Student: The target is a type VI secretion system effector from Rhodobacterales, and the chain may be only one domain of it.
Target sequence: MIDAYAWFVGGKKAIKGETNDKTVKEKNGFDLIDFSFGVENQVNVGSSSGGLGSGRVQLDRFEFSKNMDTASCDMVLAACTGDHIPELHLSLRKGGGGGASDSGGEFVHVQMINVVIESVKWSGSDGDESFVDNVVVAFAGIKIDYMKQDMTGKLEAGGAVEWNQTTNEAVMGKPGK
The binder is a 64-residue miniprotein, and it begins like this.
Starting design: DMRAQYERLKSFDPANMSPGERMFVELMEEVAELMDEEGAENLNPNMLDYLEEPLKEVLARLDR

Structure prediction before any mutation:
């Protein structure tokens, strides 16, 4: 079972979630239902093969869903004003994973920098307790840290990858103000 | 017009709303205040367009 949490850092107005996780609560974070992002390389053999046109890496938008809460309202307001938010973090945790680890079972950490909320959309039906938010964000840079599990079940650093799609470099960059 | 739909939304009794609908009403109030403070033309038009559908759905349910 994988638990997913997210939180924003910075922006004109703090985006405050309602998670019950003690660590993420201190960051004003929220629980995710699901999320997605990916990487594409735009390669066309017939048109991009001229030696000058190598494929370009493009990152998908980061998308997630969550139950509507106070973070939803804060995100909508930030999207309406077009706020640039310095950071968005994603934490993936395994149930019972790290044990004695200080990471609290976190096996993936994603940091996105210079984030803009593109959309917040809702879904729900008559009689539901609450709406589900579907959120799409754009970002300039990303860093993904992976923790691998050793033979005793303890988590240890497994690798990291960074990319910045505004500079087209393999370095995440620095968050703006 | 979204502002007119929001004003109509305010006329309904919160006791007849679900918790999510009440939170949505509070959100729309904050959006309306933001439109007044910043000018609607200075806000992200794509985001305002995205709010229209859920606003319409809530109004349709409450009108029944």
């Amino acid at each position: 079972m994988i638990d997913a949490y997210a939180w924003f850092v910075g922006g004109k107005k703090a985006i405050k979630g309602e998670t019950n996780d003690k660590t993420v609560k201190e960051k004003n974070g929220f629980d995710l239902i699901d999320f997605s992002f990916g990487v594409e390389n735009q390669v066309n053999v017939g048109s991009s093969s001229g030696g000058l046109g190598s494929g370009r890496v493009q990152l998908d938008r980061f998308e997630f869903s969550k139950n509507m809460d106070t973070a939803s309202c804060d995100m909508v307001l930030a999207a309406c004003t077009g706020d640039h938010i310095p950071e968005l973090h994603l934490s993936l945790r395994k149930g019972g994973g790290g044990g004695a680890s200080d990471s609290g079972g976190e096996f993936v950490h994603v940091q996105m920098i210079n984030v803009v909320i593109e959309s917040v959309k809702w879904s729900g039906s008559d009689g539901d307790e609450s709406f589900v938010d579907n959120v799409v964000v754009a970002f300039a840079g990303i860093k993904i840290d992976y923790m691998k599990q050793d033979m005793t079940g303890k988590l240890e650093a497994g690798g990291a990858v960074e990319w910045n799609q505004t500079t087209n470099e393999a370095v995440m960059g620095k968050p703006g103000k | 017009d979204m502002r007119a739909q929001y004003e109509r939304l305010k006329s309904f009794d919160p006791a007849n709303m679900s918790p999510g609908e009440r939170m949505f009403v509070e959100l729309m109030e904050e959006v309306a205040e933001l439109m007044d403070e910043e000018g609607a033309e200075n806000l992200n038009p794509n985001m305002l367009d995205y709010l229209e559908e859920p606003l319409k759905e809530v109004l349709a349910r409450l009108d029944r």
Which part of the target should I keep in mind?

Tutor: Look at a surface built from three kinds of structure. Target helices supply Thr70, Cys73, Val76, Leu77, Ala79, Cys80 and Thr81, strands supply Glu118, Ser119, Val120, Lys121 and Trp122, and loops supply Lys13, Met68, Asp69, Asp126, Asp128, Glu129, Ser130 and Phe131. Much of that is greasy, with acidic residues in the loops. The starting binder has no reliably predicted placement there, so its contacts can't be read. Everything we discuss, structures and outcomes alike, comes from a structure prediction model, not from measurement, and real binding may differ.

Student: The first design carries Asn44→Trp + Val58→Asp. Residue 44 is in a loop and 58 is on the third helix. How does it compare with the starting design?

Tutor: It ranks worse, so the starting design stays the running best. Neither version is placed confidently, so there are no contacts to explain the drop. One possible reason is that aspartate puts a charge where valine was greasy, but the edits came together and neither can be blamed alone.

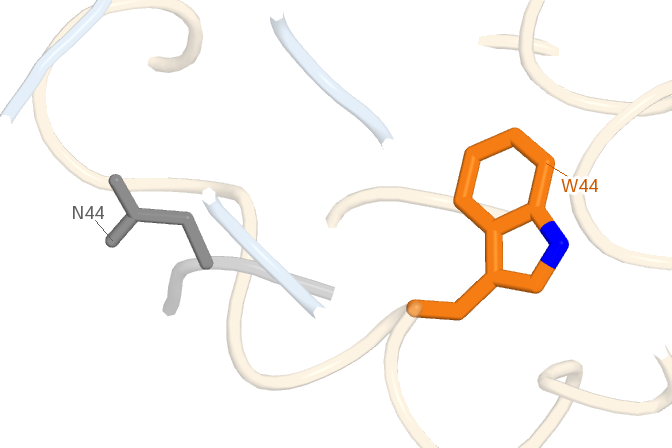
Close-up of Asn44→Trp, the old binder laid onto the new pose, with the old side chain gray, the new one orange and the target's residues in blue wherever any is close enough to be drawn, which none is here. Here and below, any dashes link polar atoms that lie close in one sampled model; the text follows the consensus of the predictions, so the two can differ.

Student: Next is Leu51→His, a single edit on the third helix, again made on the starting design.

Tutor: This one is inferior by the score, and the edit is dropped. Leucine is greasy and histidine is polar, which may suit a largely greasy surface less well. That is only an inference, because the model gives no dependable pose before or after.

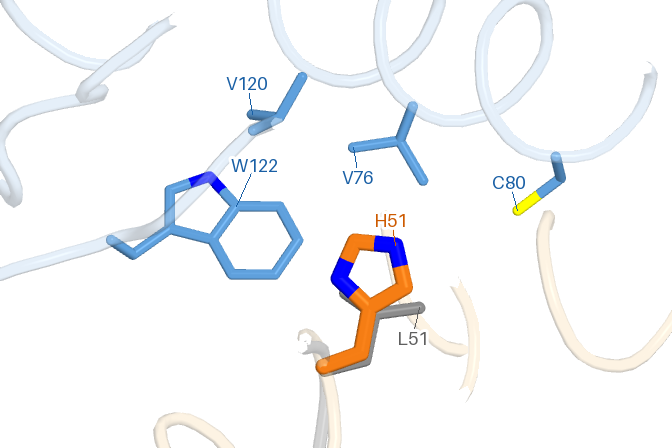
Close-up of Leu51→His, with Val76, Cys80, Val120 and Trp122 of the target.

Student: Then Leu43→Val, in the loop before the third helix. Both side chains are greasy, so does it matter?

Tutor: The edit is expected to reduce affinity, and the starting design remains the running best. Valine is the smaller side chain, so lost reach is a fair guess. With neither pose settled, though, the contacts leave the result unexplained.

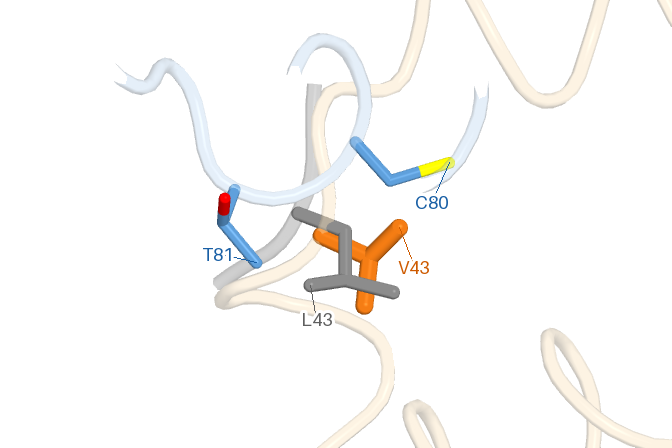
Close-up of Leu43→Val, with Cys80 and Thr81 of the target.

Student: The next design has Ser18→Thr + Glu26→Gly. Residue 18 is in the loop leading into the second helix, and 26 is on that helix.

Tutor: It ranks better and becomes the running best, so both edits are carried forward. The binder now has a confident predicted pose, in which Thr18 packs against the target's Glu129. Gly26 has no steady contact with the target. Threonine's extra methyl group may help at position 18, but the edits were made together, so the gain can't be assigned to either.

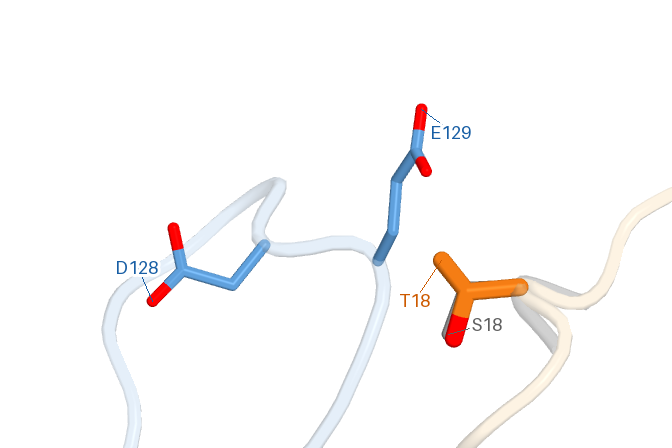
Close-up of Ser18→Thr, with Asp128 and Glu129 of the target.

Student: On that new running best, try Leu27→Tyr + Leu43→Ile. Position 27 is on the second helix.

Tutor: The result is a far poorer predicted binder, and both leucines stay. In the running best, Leu27 packs on the target's Cys73, Val76 and Trp122, while Leu43 packs on Cys80. With the pair of edits, the confident pose is gone. Tyrosine is bulkier than leucine and carries a hydroxyl, which may not suit that greasy pocket, though this design doesn't separate the two edits.

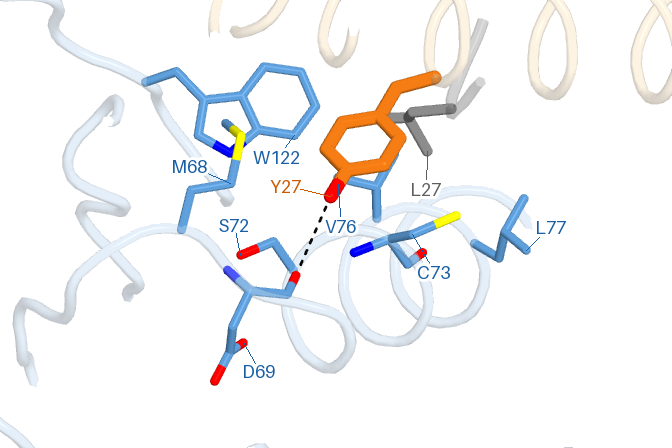
Close-up of Leu27→Tyr, with Met68, Asp69, Ser72, Cys73, Val76, Leu77 and Trp122 of the target.

Student: What about Leu27→Trp alone?

Tutor: It ranks far worse, and leucine is kept. This time the loss belongs to position 27. Leucine's contacts with the target's Cys73, Val76 and Trp122 no longer appear in any pose the model trusts. Tryptophan is greasy enough, so its size is the likelier problem.

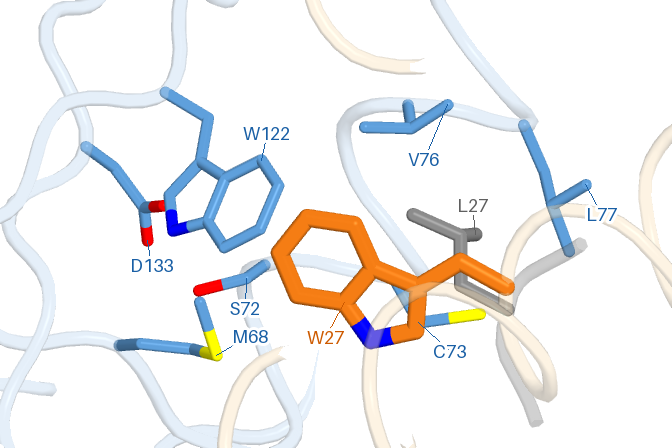
Close-up of Leu27→Trp, with Met68, Ser72, Cys73, Val76, Leu77, Trp122 and Asp133 of the target.

Student: Then go the other way, with Leu27→Ala.

Tutor: That is also far inferior by the score, and the running best doesn't change. Alanine is greasy but short, so it probably can't fill the space leucine occupies beside the target's Cys73, Val76 and Trp122. Here too the model loses its confident placement.

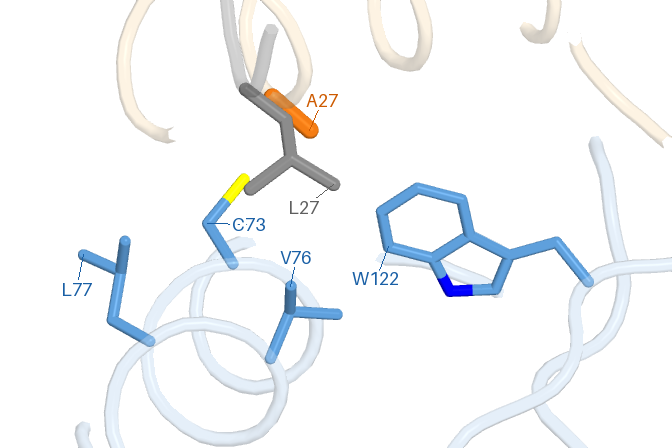
Close-up of Leu27→Ala, with Cys73, Val76, Leu77 and Trp122 of the target.

Student: A milder change at that position comes with a second edit: Leu27→Val + Leu34→Tyr, both on the second helix.

Tutor: The pair is expected to reduce affinity by a large margin, and it isn't kept. Leu27 gives up the contacts we have already described, and Leu34 gives up its packing on the target's Thr81. Valine is a little smaller than leucine and tyrosine is larger and more polar, so either could contribute. The design can't say which does.

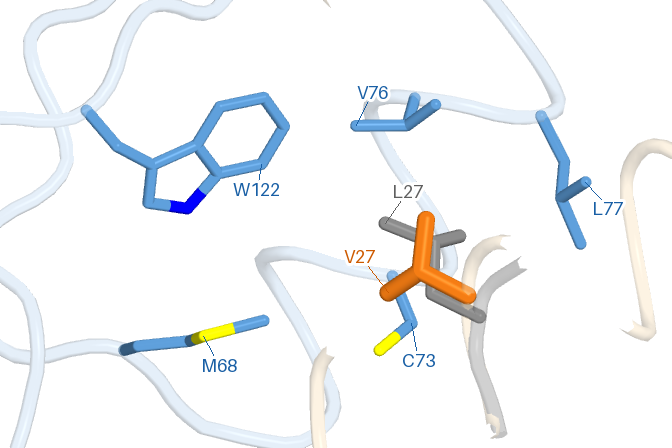
Close-up of Leu27→Val, the variant laid onto the earlier design's pose, with Met68, Cys73, Val76, Leu77 and Trp122 of the target.

Student: Now Leu34→His by itself.

Tutor: Far worse again, so Leu34 stays. Its only listed contact is with the target's Thr81, yet replacing it costs the whole confident pose. Histidine's polarity is a plausible reason, since leucine offers a purely greasy surface there.

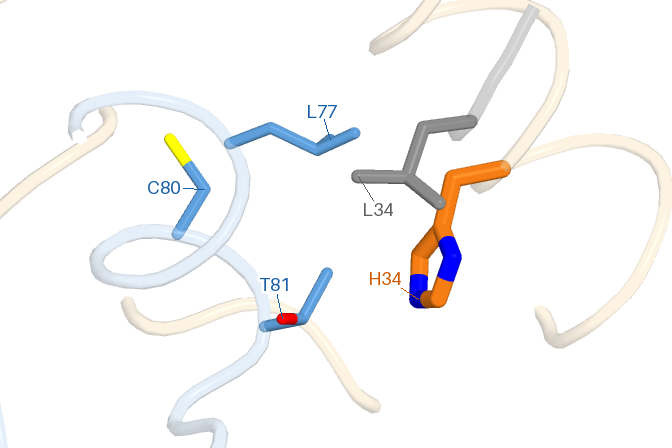
Close-up of Leu34→His, with Leu77, Cys80 and Thr81 of the target.

Student: Arg61→Tyr moves us to the far end of the third helix.

Tutor: This design ranks far below the running best, and arginine is retained. The size of the drop is surprising, because Arg61 makes only slight contact with the target's Asp126. Losing a positive charge near an acidic residue may hurt, but so light a contact doesn't fully account for the result.

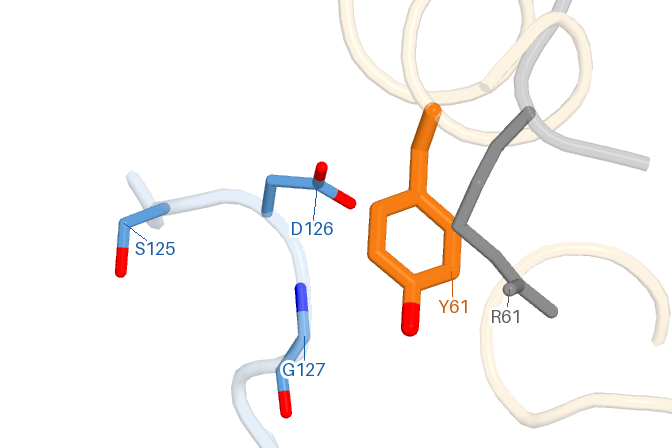
Close-up of Arg61→Tyr, the variant laid onto the earlier design's pose, with Ser125, Asp126 and Gly127 of the target.

Student: The next design combines Asn44→Glu + Met47→Phe, in the loop and at the start of the third helix.

Tutor: It is a far poorer predicted binder, and neither edit is carried forward. In the running best, Asn44 packs on the target's Cys80, its side chain hydrogen-bonds to the backbone of Ala79, and its own backbone pairs with that of Cys80. Met47 packs on Val76, Ala79, Cys80, Val120 and Trp122. No reliable pose survives the change. Glutamate brings a negative charge and phenylalanine a rigid ring, and either may fit poorly, but the two aren't tested apart.

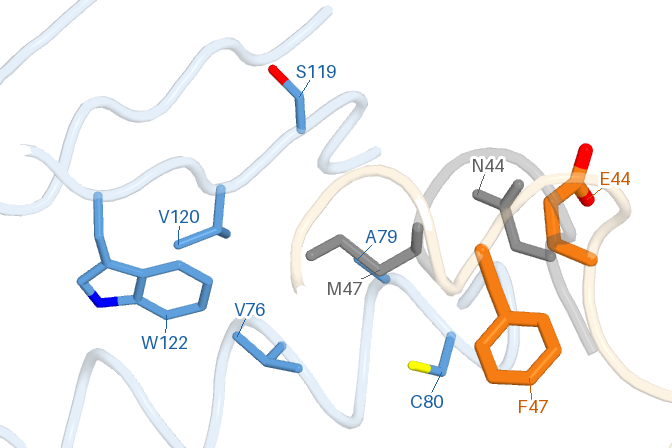
Close-up of Met47→Phe and Asn44→Glu, the variant laid onto the earlier design's pose, with Val76, Ala79, Cys80, Ser119, Val120 and Trp122 of the target.

Student: And Leu34→Phe + Leu43→Glu?

Tutor: The score puts it far behind, and the running best holds. Leu34's packing on the target's Thr81 and Leu43's on Cys80 both vanish along with the confident pose. A charged glutamate in place of a greasy leucine is the more obvious mismatch, but the larger phenylalanine may matter too.

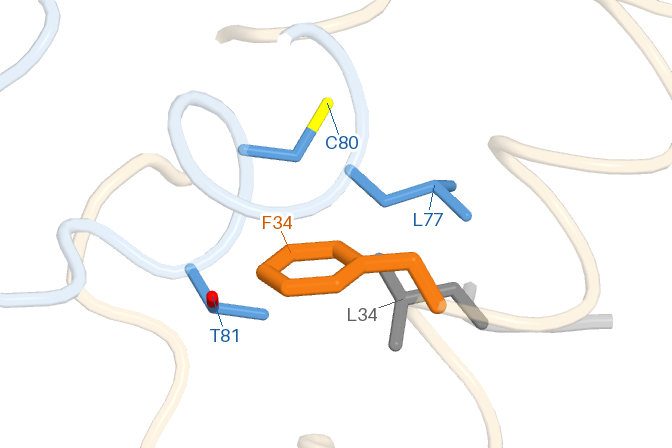
Close-up of Leu34→Phe, the variant laid onto the earlier design's pose, with Leu77, Cys80 and Thr81 of the target.

Student: Phe24→Met + Arg61→His touches the second and third helices at once.

Tutor: It ranks worse, and both original residues stay. Phe24 packs on the target's Met68, and Arg61 lies lightly against Asp126. Methionine is still greasy but has no aromatic ring, while histidine carries less positive charge than arginine. Either loss could count, and the pair leaves the question open.

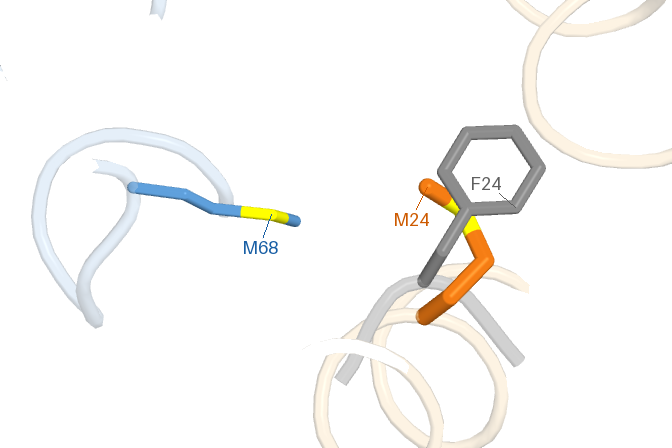
Close-up of Phe24→Met, with Met68 of the target.

Student: Next, Leu34→Ala + Met47→Ser, both to smaller side chains.

Tutor: The design is expected to reduce affinity greatly, and it is set aside. Together the edits trim away greasy surface that meets the target's Thr81 at position 34, and Val76, Ala79, Cys80, Val120 and Trp122 at position 47. That lost bulk probably explains the missing confident pose, though not how the blame divides.

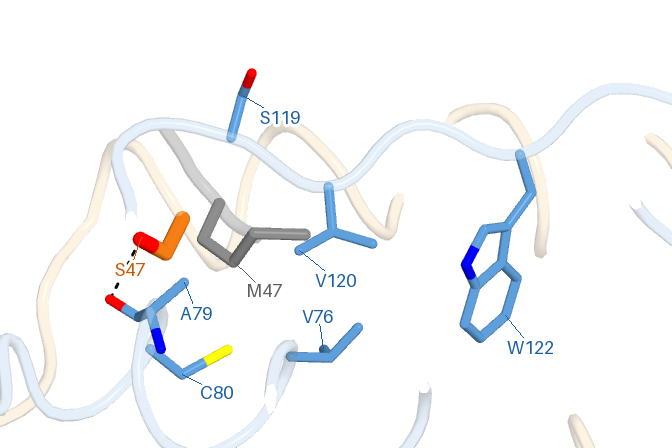
Close-up of Met47→Ser, with Val76, Ala79, Cys80, Ser119, Val120 and Trp122 of the target.

Student: Glu30→Arg flips a charge on the second helix.

Tutor: It ranks far worse, so glutamate remains. In the running best, Glu30 packs on the target's Leu77, and with arginine no confident pose is left. The reversed charge may be the trouble, but packing on a greasy leucine doesn't show why.

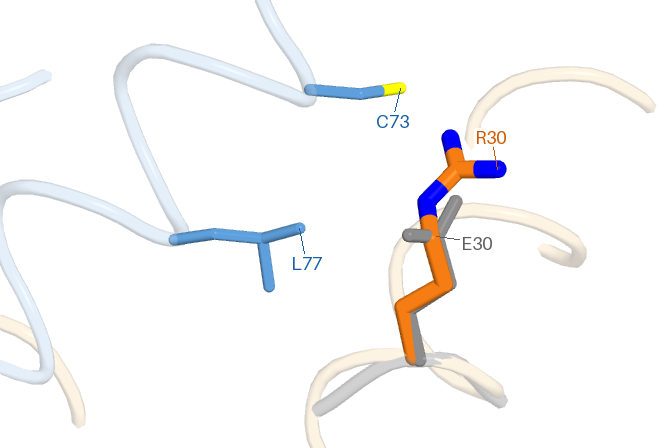
Close-up of Glu30→Arg, with Cys73 and Leu77 of the target.

Student: Pro54→Phe places an aromatic ring on the third helix.

Tutor: This design is far superior by the score and becomes the running best, with Ser18→Thr and Glu26→Gly still in place. Pro54 packs only on the target's Trp122, whereas Phe54 packs on both Trp122 and Phe131. The larger aromatic side chain likely suits these two aromatic neighbours. Other contacts shift as well. Glu30 gains a salt bridge with the target's Lys13, Leu43 adds packing on Thr81, and Tyr50's side chain hydrogen-bonds to the backbone of Trp122. In exchange, Met47 loses Val76 and Tyr50 loses Ser119.

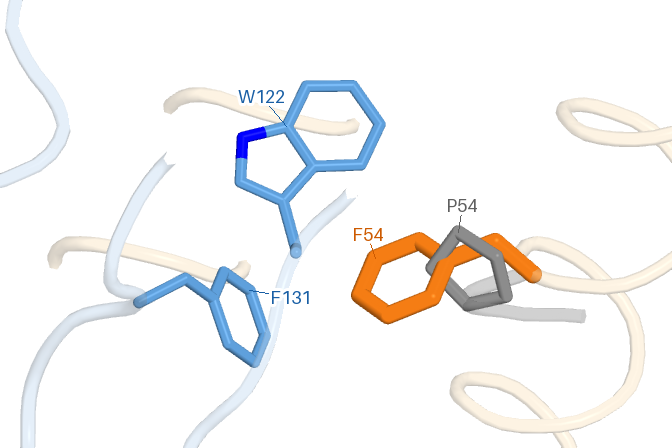
Close-up of Pro54→Phe, with Trp122 and Phe131 of the target.

Student: On top of that, Gly20→Asp, at the start of the second helix.

Tutor: It ranks far worse, and glycine is kept. Gly20 shares a backbone-to-backbone hydrogen bond with the target's Glu129, and the variant has no confident pose in which to keep it. Aspartate adds a negative charge close to an acidic residue, so repulsion is a reasonable inference.

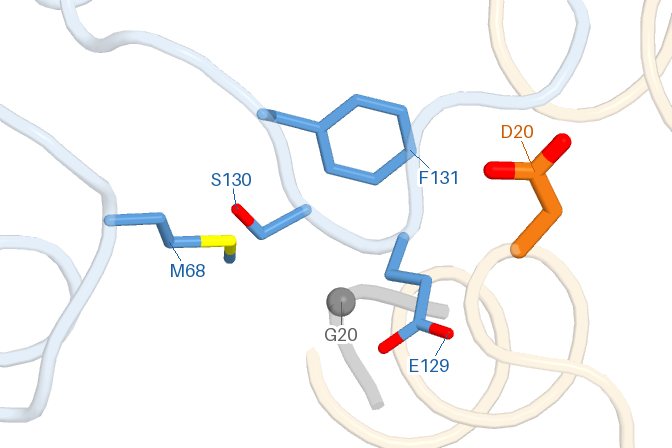
Close-up of Gly20→Asp, the variant laid onto the earlier design's pose, with Met68, Glu129, Ser130 and Phe131 of the target.

Student: So which design finishes on top?

Tutor: The one carrying Ser18→Thr + Glu26→Gly + Pro54→Phe. It ranks far better than the starting design, and its predicted pose is confident.
Final design: DMRAQYERLKSFDPANMTPGERMFVGLMEEVAELMDEEGAENLNPNMLDYLEEFLKEVLARLDR

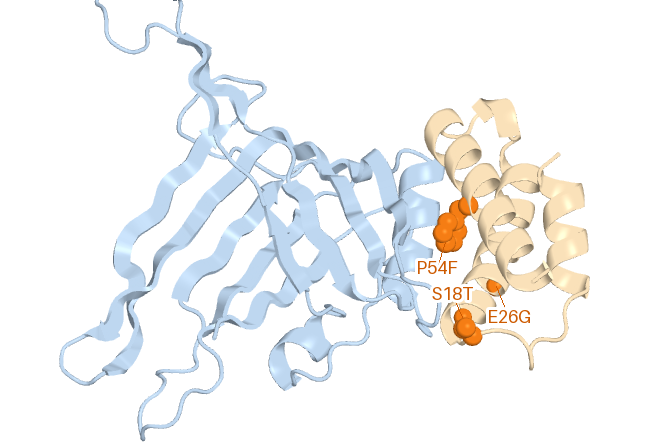
The whole final complex, target in pale blue and binder in pale orange, with the side chains that differ from the start as orange spheres.

Student: What does this target want from a binder, then?

Tutor: The predictions favor a greasy core held by polar contacts at its edges. Leucine at 27 is the clearest case: tryptophan and alanine each fail alone, and tyrosine and valine fail in pairs, so both size and greasiness seem to matter. Leucine is also favored at 34, where histidine fails alone, and at 43 and 51, although the single edits at those two were tried only before there was a confident pose. Met47 spans the target's Ala79, Cys80, Ser119 and Val120, and its replacements did badly only alongside other edits. At 54, a large aromatic facing Trp122 and Phe131 is the best-supported gain.

Around that core, the predictions favor Gly20 beside the target's Glu129, a negative residue at 30 near Lys13, and asparagine at 44, though the evidence there comes only from paired edits. Arginine at 61 is worth keeping even though its contact is slight, and Arg64 forms a salt bridge with Asp126. Thr18 hydrogen-bonds to the backbone of Glu129, but its share of the early gain is unproven.

What to avoid is polar, undersized or oversized side chains in the leucine positions, added negative charge beside Glu129, and a positive charge at 30. Whether any of these designs binds in reality remains unknown.